User: How does this antibody Fv sit on its target, a VOC domain-containing protein from Actinomycetota?

Target: MTIRRIVPNVVTQDIEESRRFYSDFLGMDVRMDEPGFLMLASPGNPTAQMTVVSPTADSWDPHTSRSTVAVEVEDVDAACAAAERQGYQVVYPLTTEPWGIRRFFVRAPDGSVINVHSHA

Starting design: VH: EVQLLESGGGLVQPGGSLRLSCAASGFTFSVYDMSWVRQAPGKGLEWVSAIDSEKGDTYYADSVKGRFTISRDNSKNTLYLQMNSLRAEDTAVYYCVKQPDSGFDSYPPSRQSWGRGTTVTVSS VL: QSVLTQPPSVSEAPGQRVTIACSGSSSLIGDNNISWYQQLPGKAPTLLIYYDKLRPSGVSDRFSGSKSGTSASLAISGLQSEDEADYYCAAEPSSTGRMVFGGGTKVTVL

Expert: All structures and outcomes here are computed predictions, untested by experiment. Numbering is sequential along each chain; binder residues carry VH or VL, and the rest are the target's.

In CDR-H1, VH T28 and VH Y32 hydrogen-bond around D33. CDR-H3 pairs VH K98 with E34 and stretches across M32, F37, W60 and W99. CDR-L2 meets P98 and W99.

User: Do VH D to E at position 105 and P to M at 108 help or hurt?

Expert: They are predicted to hurt badly, leaving no reliable pose. VH D105 originally hydrogen-bonds to H119, and VH P108 rests against W60, D61 and W99. Losing proline's rigidity may unsettle the loop.

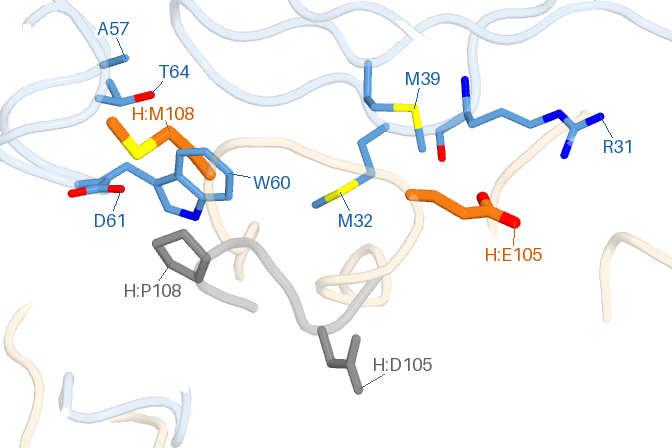
VH E105 and VH M108 on the earlier pose near W60 and D61, with old side chains gray, new ones orange and target residues blue. These views use one predicted model apiece and draw its polar contacts as dashes; a bond that most other predictions lack is treated as absent in the text.

User: Should VH F to D at position 104, Y to H at 107 and R to P at 111 keep, gain or lose binding?

Expert: They likely gain binding, giving a new running best. VH D104 trades phenylalanine's contacts with R31 and M32 for a salt bridge to R5. VH H107 keeps F37 and W60 and adds a hydrogen bond to D61, while VH 111 stays peripheral. These polar pairings may outweigh the lost bond from VH S106 to H117.

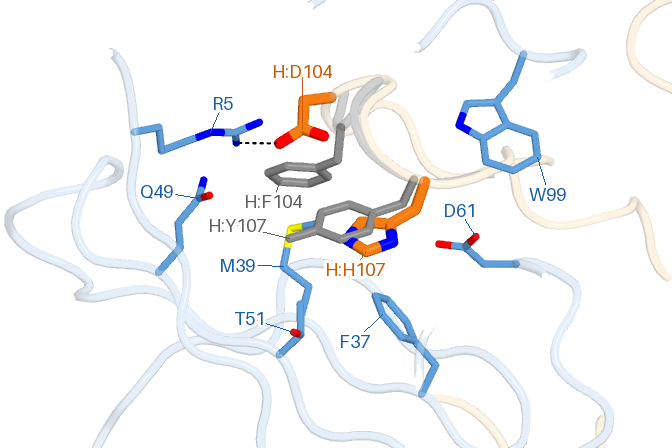
VH F to D at 104 and Y to H at 107, with R5, F37 and D61.

User: What is your estimate for VH Y to H at position 32 with VL S to H at 57?

Expert: Binding weakens, by this estimate. The shorter VH H32 loses tyrosine's bonds to E34 and the D33 backbone. VL H57 reaches D58, but the binder moves, and VH T28 lets go of R19 and D33.

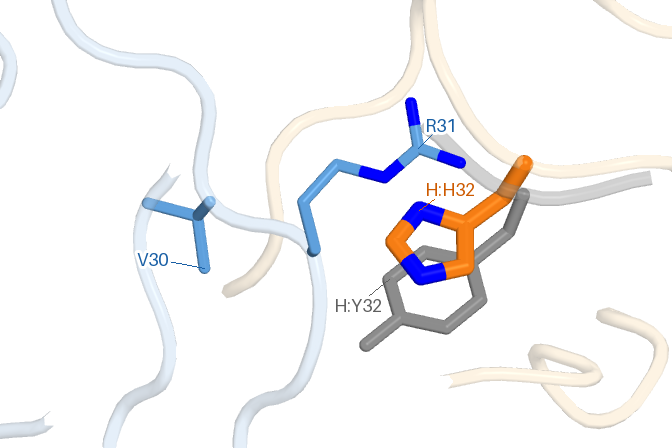
VH Y to H at 32 near V30 and R31, with the old binder overlaid on the new pose.

User: Could VH F to I at position 27 and D to G at 105 boost affinity?

Expert: Yes, a boost is predicted, and both carry forward. VH 27 only grazes D33 either way, and VH G105 gives up aspartate's bonds to H119 and W99. The contacts don't explain the gain.

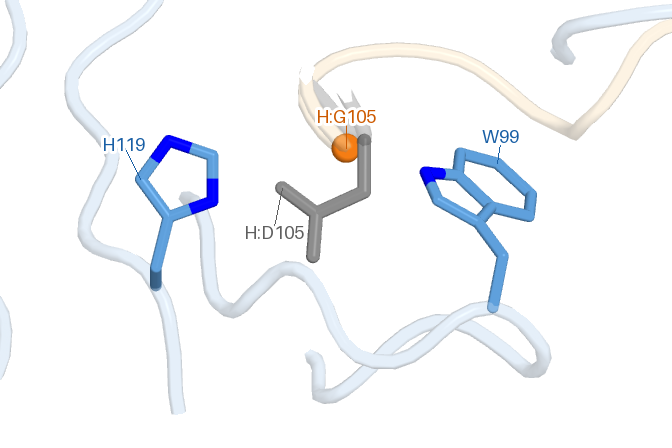
VH D to G at 105, with W99 and H119.

User: Better, worse or tie: VH Y to F at position 32, VH S to R at 106 and VL L to I at 54?

Expert: Far worse in the prediction, with no dependable complex. In the running best, VH Y32 bonds to the D33 backbone, VL L54 touches P98 and VH S106 bonds to R5. Arginine there could crowd and repel R5.

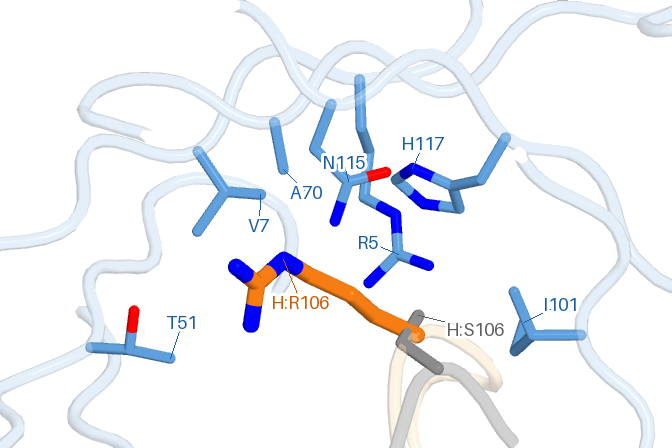
VH S to R at 106, with R5, V7 and H117.

User: Say whether VH H to D at position 107, VH S to Q at 110 and VL K to V at 53 hurt or help.

Expert: They are expected to hurt greatly, and no convincing pose emerges. Aspartate would replace the ring against F37 and W60 and might repel D61. The bond from VH S110 to E34 is also at stake, whereas VL K53 only brushes P98.

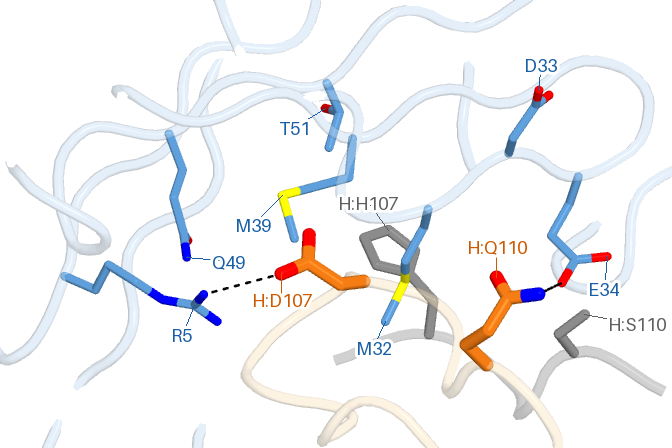
VH H to D at 107 and S to Q at 110, with M32, E34 and M39.

User: What about VH S to N at position 106, VH P to T at 111 and VL Y to G at 50?

Expert: They hurt severely in the model, which cannot place the binder with confidence. Asparagine may disturb serine's bond to R5. The other positions hardly meet the target, though removing the framework tyrosine could loosen support for the loops.

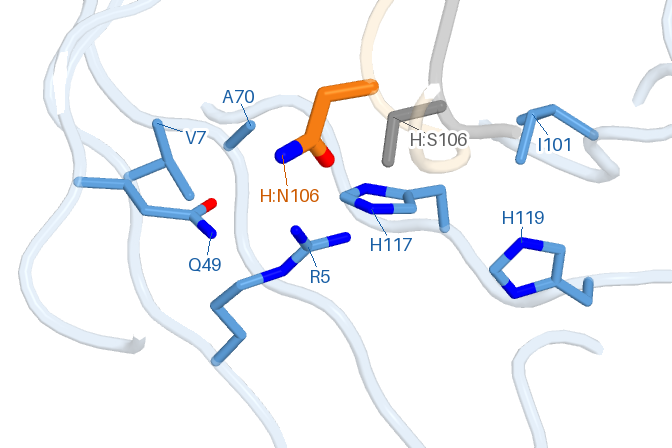
VH S to N at 106, with R5 and H117.

User: Would VH T to I at position 28, D to G at 101 and S to G at 106 keep, gain or lose binding?

Expert: They likely lose much of it, and the pose becomes uncertain. Gone are the hydroxyls that link VH T28 to R19 and D33, and VH S106 to R5. VH D101 has little contact to lose.

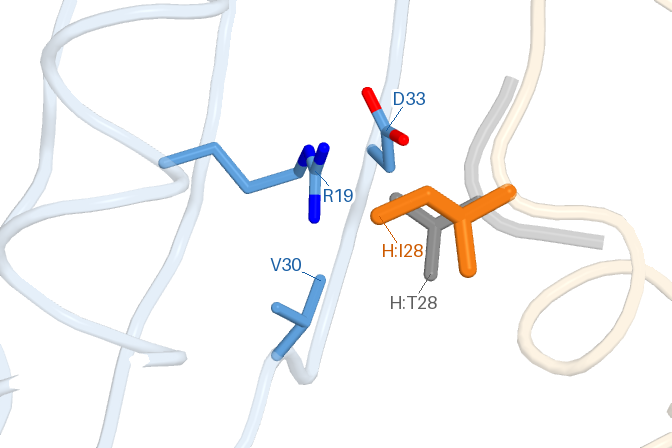
VH T to I at 28, with R19, V30 and D33.

User: How do you estimate VH K to R at position 98 with D to K at 101?

Expert: Binding strengthens, by this estimate, and this becomes the running best. VH K98 has only marginal contact with E34 by now, and arginine's longer reach plausibly restores the salt bridge. VH 101 skims R31 and M32 before and after.

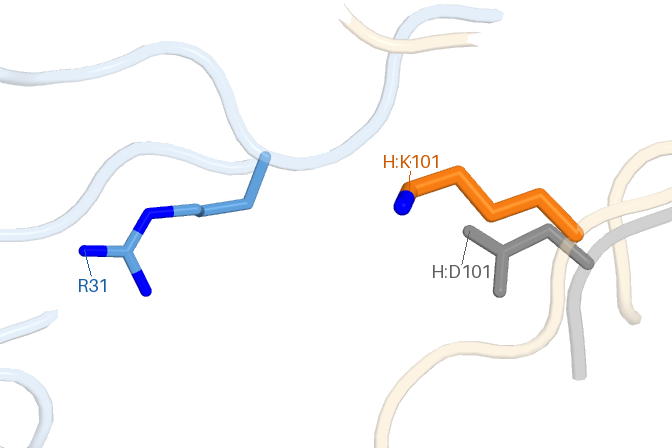
VH D to K at 101, with R31.

User: Could VH G to Y at position 105 and VL L to S at 54 raise affinity?

Expert: No, a steep drop is predicted. Tyrosine reaches V7, A70, I101 and H117, but the binder repositions, breaking the bonds from VH S106 to R5 and VH H107 to D61. VL S54 also loses leucine's nonpolar contact with P98 and W99.

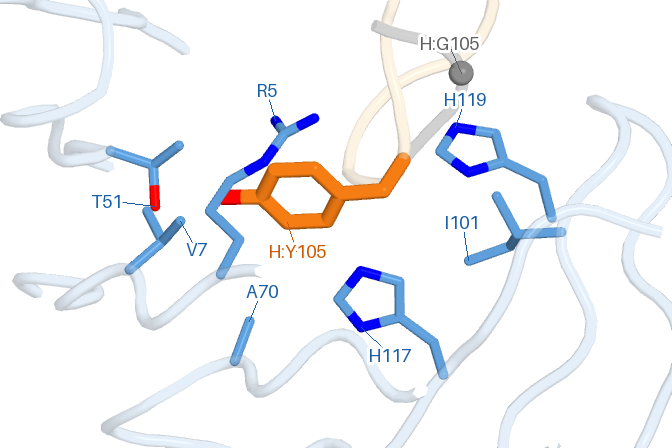
VH G to Y at 105, with V7, I101 and H117.

User: How would you tag VH D to E at position 104, VH P to L at 111 and VL S to G at 57?

Expert: Much worse, as modelled. The longer VH E104 pairs with R31 instead of R5, and VL G57 loses its bond to S59. VH L111 gains contact with E34 and W60, but the bonds from VH S106 to R5 and VH H107 to D61 vanish. Length seems to matter alongside charge.

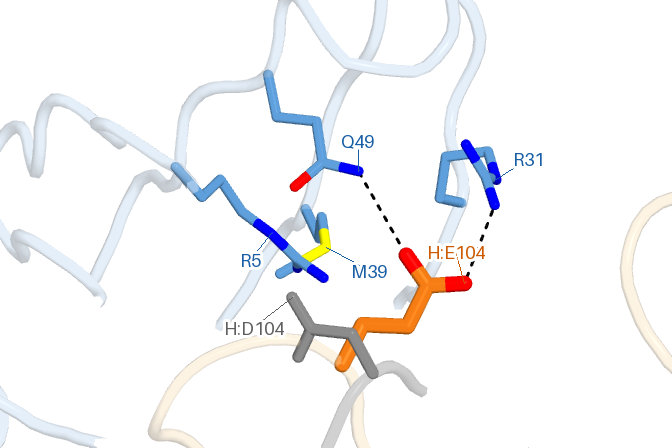
VH D to E at 104, with R5, R31 and Q49.

User: Do VH S to G at position 106 and VL S to E at 57 hurt or help?

Expert: They are predicted to hurt heavily. Glycine keeps the backbone bond to W99 but has no hydroxyl for R5. VL E57 still bonds to S59, while VH H107 parts from D61.

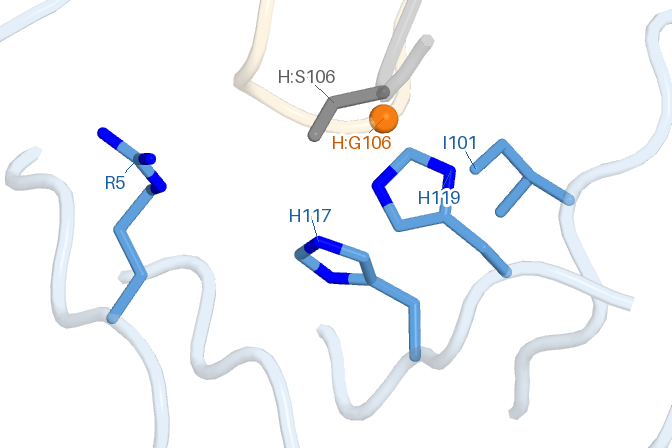
VH S to G at 106, with R5 and H117.

User: And VH S to F at position 106 with P to Y at 111?

Expert: They should hurt sharply. Phenylalanine lies against R5, V7, F37 and their neighbours but forfeits serine's hydrogen bonds, and VH Y111 finds no lasting partner. VH H107 loses its bond to D61 and VH P109 its bond to W60, suggesting that the bulk distorts the loop.

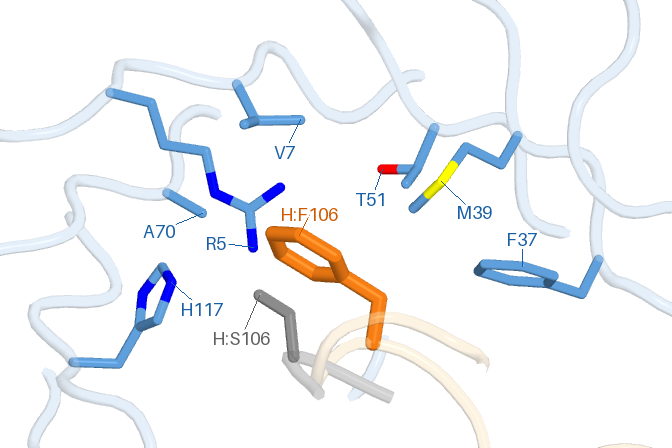
VH S to F at 106, with R5, V7 and F37.

User: Is binding kept, gained or lost with VH S to G at position 110 and VL S to A at 57?

Expert: Likely gained, so both join the running best. Each sheds a hydrogen bond, to E34 and S59 respectively, though alanine still touches S59. VH Y32 now bonds to E34 and VH D104 nestles against R5, so the smaller residues may allow a closer fit.

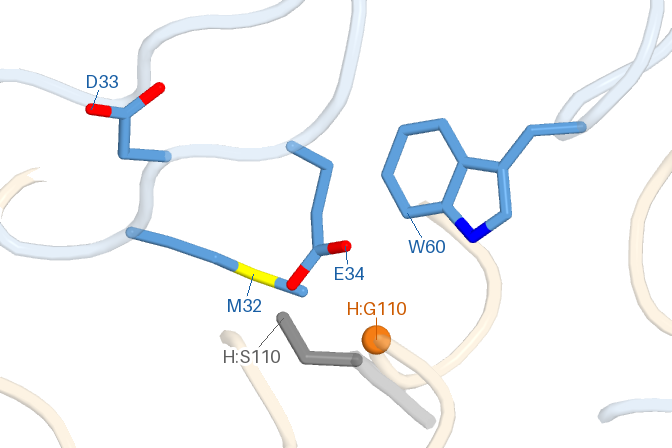
VH S to G at 110, with E34 and W60.

User: What is your estimate for VH V to I at position 31 and Y to F at 32?

Expert: Predicted binding weakens. Isoleucine makes fuller contact with V30 and M32, but phenylalanine lacks the hydroxyl, and the bonds from VH 32 to D33 and E34 disappear. VH D104 also loses its bond to Q49.

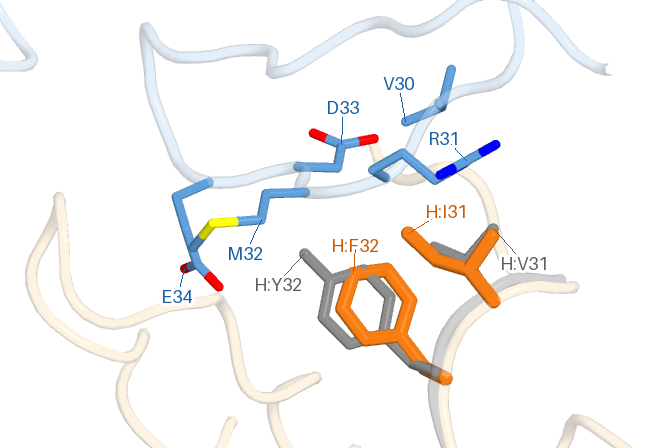
VH V to I at 31 and Y to F at 32, with V30, D33 and E34.

User: Which design is best overall?

Expert: The one from the step that introduces VH G110 and VL A57. It has a confidently modelled interface and far better predicted binding than the start.

Final design: VH: EVQLLESGGGLVQPGGSLRLSCAASGITFSVYDMSWVRQAPGKGLEWVSAIDSEKGDTYYADSVKGRFTISRDNSKNTLYLQMNSLRAEDTAVYYCVRQPKSGDGSHPPGPQSWGRGTTVTVSS VL: QSVLTQPPSVSEAPGQRVTIACSGSSSLIGDNNISWYQQLPGKAPTLLIYYDKLRPAGVSDRFSGSKSGTSASLAISGLQSEDEADYYCAAEPSSTGRMVFGGGTKVTVL

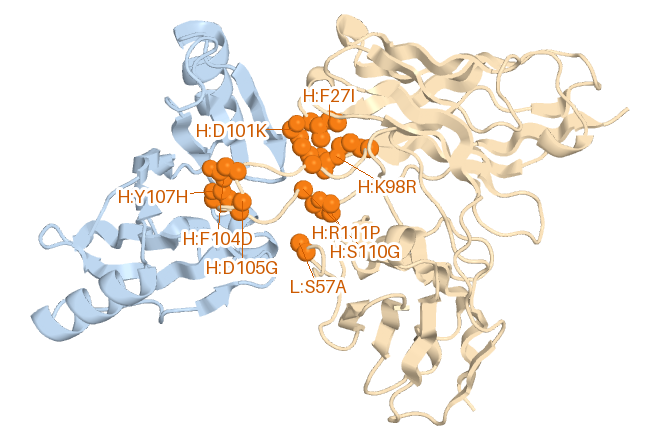
The final complex, with the target pale blue, the binder pale orange and substituted side chains as orange spheres.

User: What does this target want from a binder?

Expert: Every step combines substitutions, so individual roles are inferred. The predictions favor hydroxyl-bearing VH T28 and VH Y32 around R19, D33 and E34, with arginine at VH 98 for E34. They favor a short acid at VH 104 for R5, and histidine at VH 107 against F37 and W60, bonded to D61. VH P108, VH P109 and VL L54 cover the patch formed by W60, P98 and W99.

Small residues suit VH 105, VH 110 and VL 57. Keep serine at VH 106, since every variant replacing it fares far worse. Avoid bulk at VH 105 and VH 106, a longer acid at VH 104, and extra nonpolar contact that costs the bonds to R5, D33 or D61.